# A minibinder against ribosomal protein S4

The surface in question was a stretch of helix and loop beside a strand, where charged side chains mixed with aromatic rings and glycines. It belonged to ribosomal protein S4 from Gammaproteobacteria, possibly just one domain of that protein.

Target sequence: MLYVVECAYTDPQSEAAWNTFYNQEKLPALVSVPGFYASQRFRALSEGCPCYLALHDIHDATVIDSDAYRRNGGGHFARWQSAIADWHRHLFLTNNTLREVAPDEVLLLGDTAEDLPVAAPILLQPGGLATEQTRYAAILPRDNLHHLATTAAVFIYQPITARLRNPAQRA

Starting binder, 72 residues: SRREIRRRARKVLQSESEDDLDELFRELMRRAPREERDDLRKLKEKIRDLYDRGDYDRFREKIRNVRDFFGD

Every structure and outcome here was computed, by predicting the complex and judging its interface, and none was measured. Each step made swaps in the working design, the best so far, and was compared with it. Residue names such as R70 refer to the target unless marked as the binder's.

## The binder's two ends

The first step swapped R to Q at position 2, in helix 1, and D to E at position 72, in the tail. The modelled interface was essentially unchanged. The starting binder had no reliable placement. Here the glutamine hydrogen-bonded to R70 and the glutamate grazed D65, R70 and R89, but neither swap was kept.

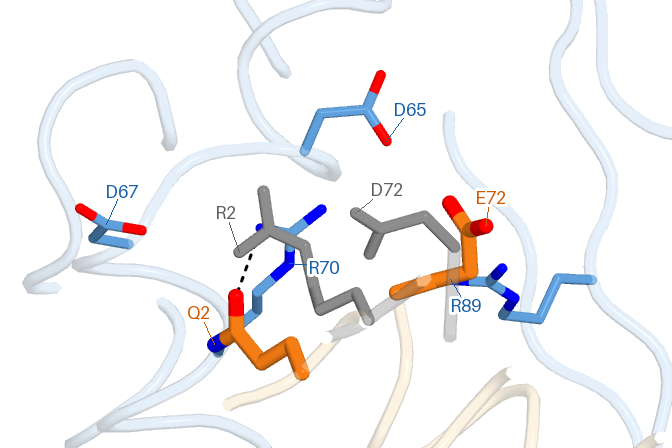
Binder swaps R2Q and D72E near target D65, D67, R70 and R89, with old side chains gray, new ones orange and target residues blue. Dashes in these pictures mark polar contacts in a single prediction; a bond that most other predictions lack is treated as absent in the text.

Next came R to F at position 2, with F to M at position 70 and D to N at position 72 in the tail. The modelled interface improved, and all three were kept. The phenylalanine lay against R70, the methionine against F77 and the asparagine against Y69. Removing a positive charge beside an arginine may have helped, though glutamine had done that too, without evident benefit.

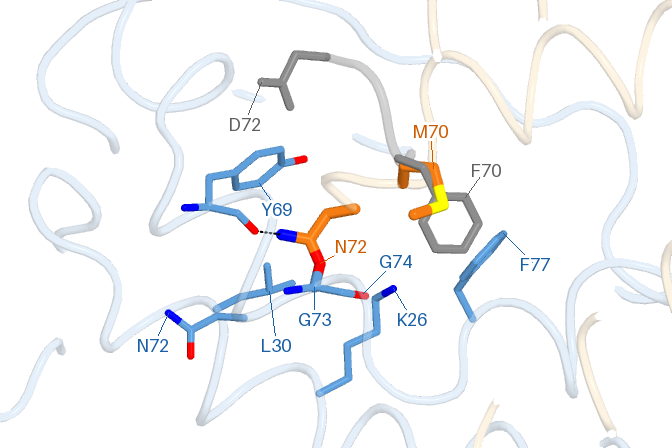
Binder swaps D72N and F70M near target Y69 and F77, with the old binder laid onto the new pose.

## Around Q81 and S82

Changing K to Q at position 62, in helix 4, was expected to enhance affinity, and the swap was carried forward. Like the lysine, the glutamine hydrogen-bonded to the backbone of Q81 and I84 and touched S82. It also nestled against Q81 and bonded to it through its own backbone, while binder R58 gained bonds to the backbone of S82 and I84. A shorter, neutral amide probably let the helix sit closer.

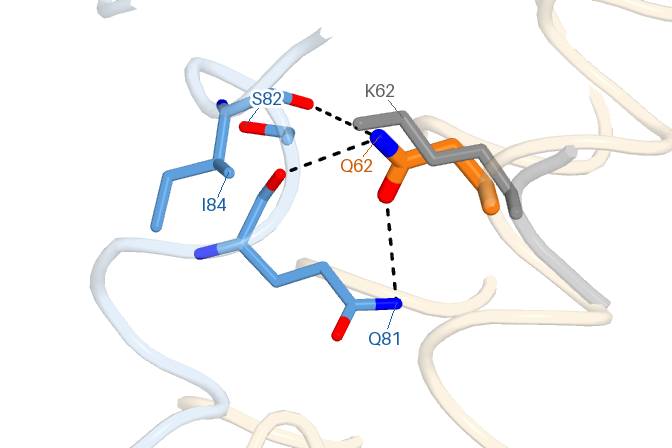
Binder swap K62Q with target Q81, S82 and I84.

The following step combined D to E at position 39 and L to F at position 43, in helix 3, with E to F at position 61, in helix 4. The modelled interface deteriorated sharply, leaving no trustworthy pose. The aspartate had formed a salt bridge with R79, the leucine had rested on A78, Q81 and S82, and the glutamate had bonded to the backbone of D86. The larger replacements may have crowded these sites, and all were discarded.

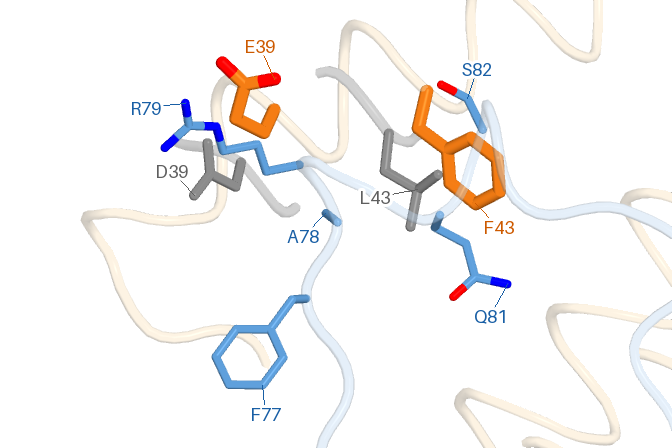
Binder swaps L43F and D39E with target A78, R79, Q81 and S82.

## W87 and the glycine loop

With N to M at position 65, in helix 4, and N to Y at position 72, the modelled interface improved greatly. Both joined the working design. Asparagine 65 of the binder had touched only W87, whereas methionine reached F77, Q81, I84 and W87, plausibly because a flexible, nonpolar chain suited that largely hydrophobic patch. Position 72 left L30 and Y69 to touch G75 and bond to its backbone. Binder E61 also gained a bond to the backbone of W87. The credit could not be divided between the swaps.

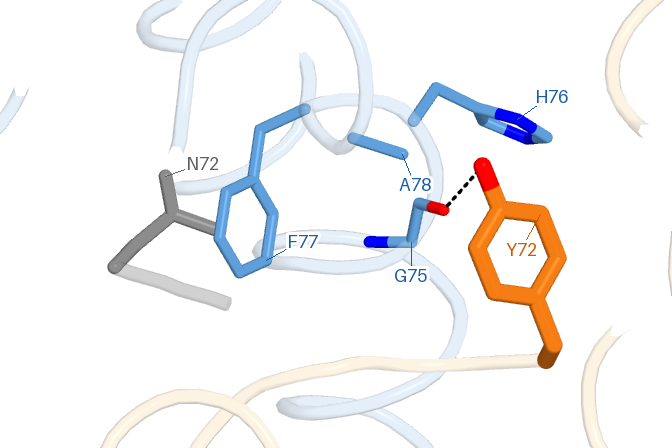
Binder swap N72Y near target G75, H76, F77 and A78, with the old binder laid onto the new pose.

Then came V to T at position 66, in helix 4, and F to A at position 69, in the tail. The pair was expected to enhance affinity and was kept. Threonine retained the valine's backbone bond to R70 and added a hydrogen bond to Q81. The phenylalanine had spread across K26, Y69, G73, G74, F77 and W87, while alanine tucked against G75, H76 and W87 and paired its backbone with that of H76. Its small size may have allowed that approach, although binder Y72 lost hold of G75.

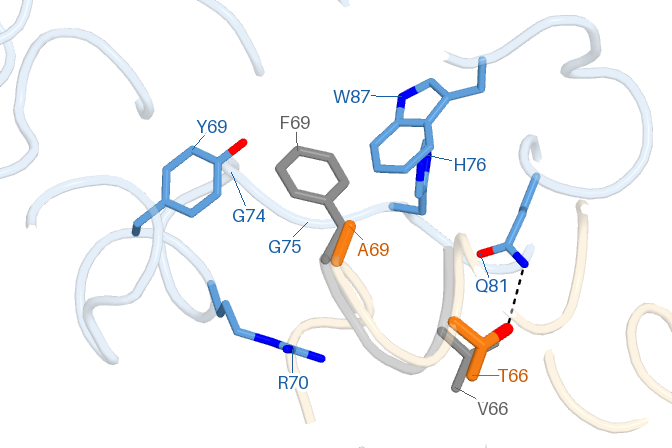
Binder swaps F69A and V66T with target Y69, R70, G75, H76, Q81 and W87.

Swapping R to M at position 58, in helix 4, and A to V at position 69 made the modelled interface deteriorate, so neither stayed. Methionine still touched A85 but could not replace the arginine's bonds to the backbone of S82 and I84. Valine met Y69, F77 and W87 but gave up the H76 pairing, and binder T66 lost its bond to R70.

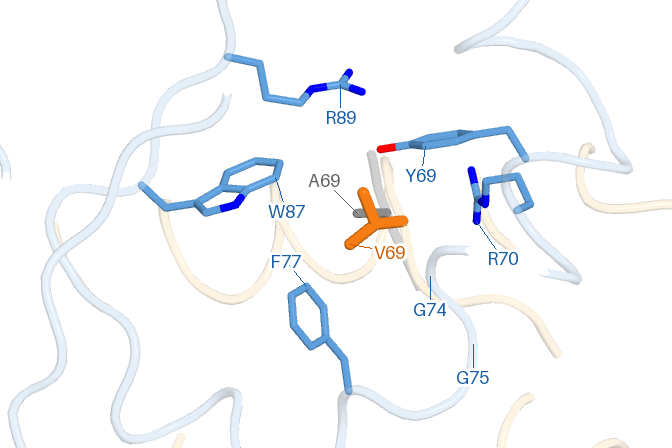
Binder swap A69V with target Y69, F77 and W87.

## R70 and its neighbours

F to K at position 2, together with R to Q at position 67 in helix 4, was expected to reduce affinity and was dropped. The phenylalanine had covered D67, R70 and R71; lysine instead bonded to the backbone of D65. Backbone bonds to R70 vanished from binder positions 66, 67 and 70, apparently outweighing a new salt bridge between binder R6 and D65.

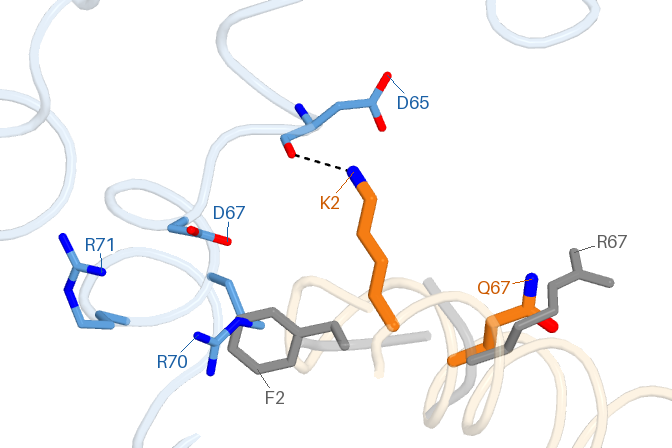
Binder swaps F2K and R67Q with target D65, D67, R70 and R71.

After D to N at position 68, in helix 4, the modelled interface deteriorated, and the aspartate stayed. Asparagine preserved the contact with W87 and even added a hydrogen bond to R89. However, binder T66 and M70 lost their backbone bonds to R70, suggesting that a local gain had disturbed the neighbouring chain.

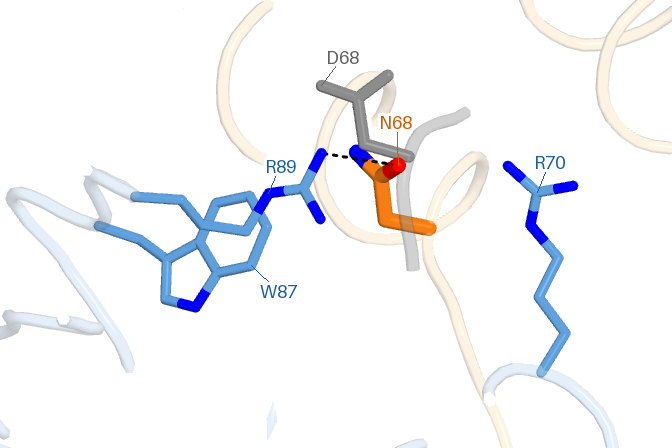
Binder swap D68N with target R70, W87 and R89.

The next pair, F to L at position 2 and E to V at position 61, was expected to reduce affinity and was set aside. Leucine reached D67 and R70 but missed R71. Valine merely brushed I84 and W87, where glutamate had bonded to the backbone of D86 and W87. Those bonds were perhaps worth the nearby like charge of D86.

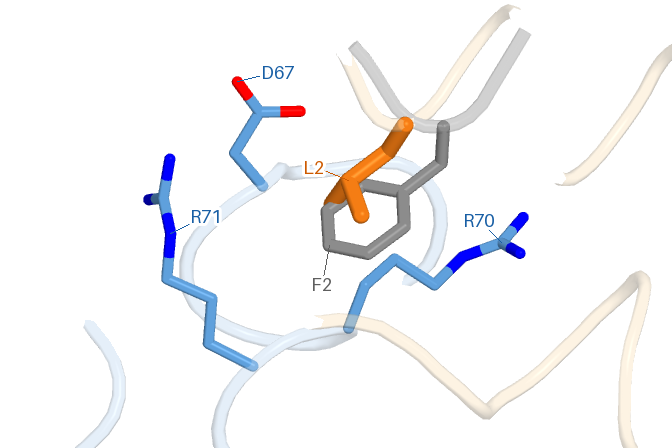
Binder swap F2L with target D67, R70 and R71.

## Where helices 1 and 4 met the target

R to P at position 6, in helix 1, and M to D at position 65 caused a large deterioration in the modelled interface; both were rejected. Proline removed an arginine that had sat close to R70, but made no lasting contact and may have strained the helix. Aspartate kept Q81 and W87 but lost H76 and I84, bringing charge to a largely nonpolar patch. The pose shifted, and bonds to R70 and W87 broke.

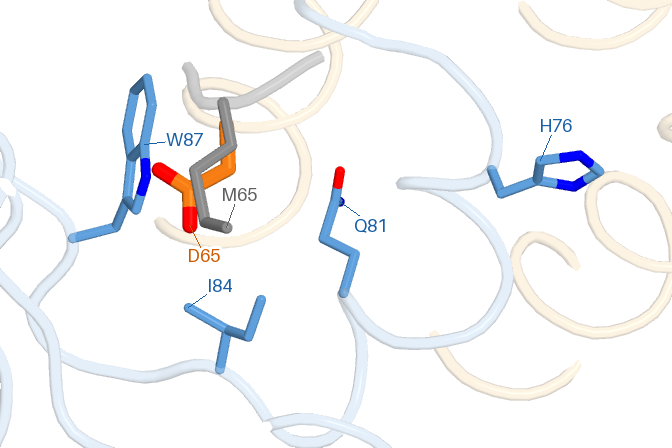
Binder swap M65D with target H76, Q81, I84 and W87.

Another step brought F to E at position 2, D to Y at position 68 and G to Y at position 71, in the tail. The modelled interface deteriorated, and none was retained. Glutamate traded the ring's broad contact for a salt bridge with R70. Position 68 still touched W87, and tyrosine at 71 leaned on R70, which glycine had only skimmed. The pose moved, perhaps to accommodate the added bulk, costing binder T66 and R67 their bonds to R70.

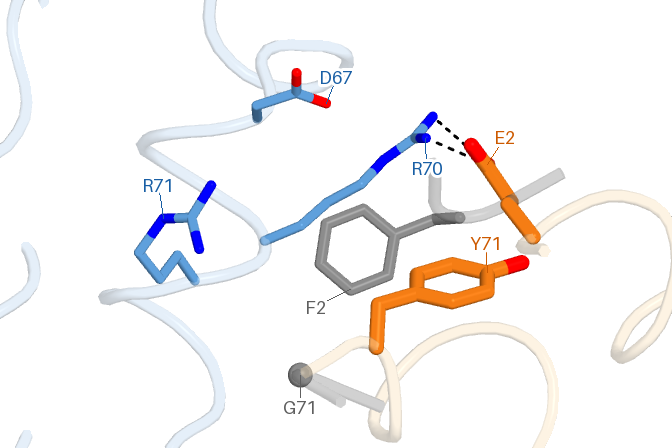
Binder swaps G71Y and F2E with target D67, R70 and R71.

On its own, R to I at position 67 was expected to reduce affinity greatly and was not adopted. Positions 66 and 67 lost their backbone bonds to R70, though binder G71 gained one, and binder F2 slipped off D67 and R71. Since the arginine had bonded through its backbone, the contacts did not explain why its side chain mattered so much.

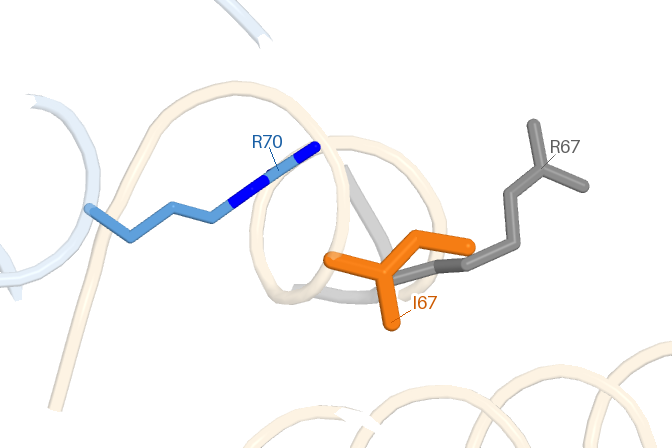
Binder swap R67I with target R70.

With I to L at position 5, in helix 1, and Q to A at position 62, the modelled interface deteriorated badly, and the working design stood. Position 5 lost only a faint touch on R70. Alanine kept the backbone bond to Q81 but lacked the amide that had gripped Q81 and I84, and binder R58 let go of S82 and I84. Losing that network was the likelier cause.

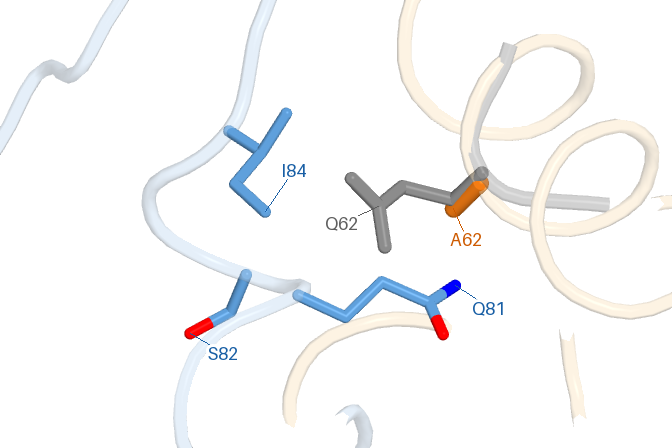
Binder swap Q62A with target Q81, S82 and I84.

F to P at position 2 and A to K at position 69 were together expected to reduce affinity, and were discarded. Proline touched only R70. Lysine lay against F77 and W87 but, like phenylalanine and valine, lacked the H76 backbone pairing. Binder T66 again lost its bond to R70.

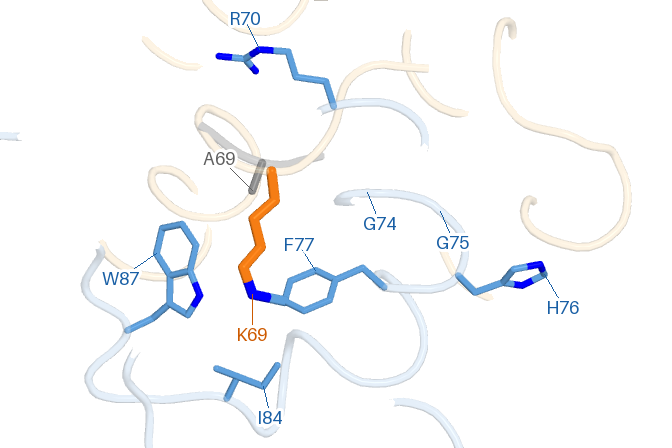
Binder swap A69K with target G75, H76, F77 and W87.

## What this surface favored

The best design emerged from the sixth step. It carried binder residues F2, Q62, M65, T66, A69, M70 and Y72, and its modelled interface was confident and far better than the start.

Final sequence: SFREIRRRARKVLQSESEDDLDELFRELMRRAPREERDDLRKLKEKIRDLYDRGDYDRFREQIRMTRDAMGY

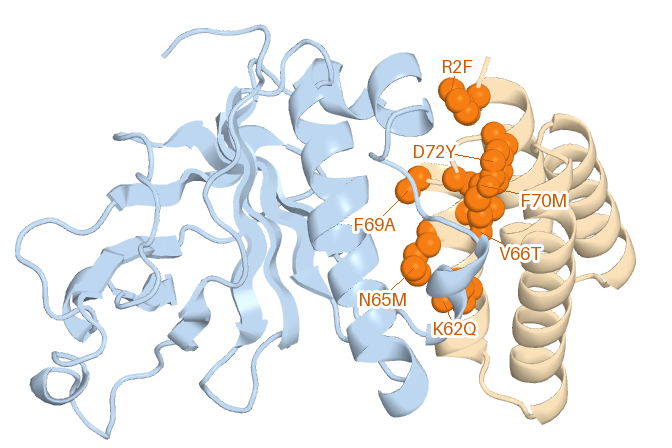
The final complex, with the target pale blue, the binder pale orange and side chains that differ from the start as orange spheres.

The predictions favored a binder anchored by helix 4 and its tail. Glutamine at position 62, arginine at 58 and glutamate at 61 supplied polar groups to the target backbone between Q81 and W87. Position 65 suited a flexible hydrophobic chain, 66 a small hydroxyl near Q81, and 69 a tiny side chain beside H76. An aromatic ring at position 2 covered R70 and R71, while binder D39 and L43 held the helix around A78 and R79. Many of these preferences rested on combined swaps, but single swaps supported glutamine at 62, arginine at 67 and aspartate at 68.

The predictions argued against charge at position 65, bulk at 69, enlarging 39, 43 and 61 together, and disturbing the binder's backbone bonds to R70, even in exchange for a new hydrogen bond or salt bridge.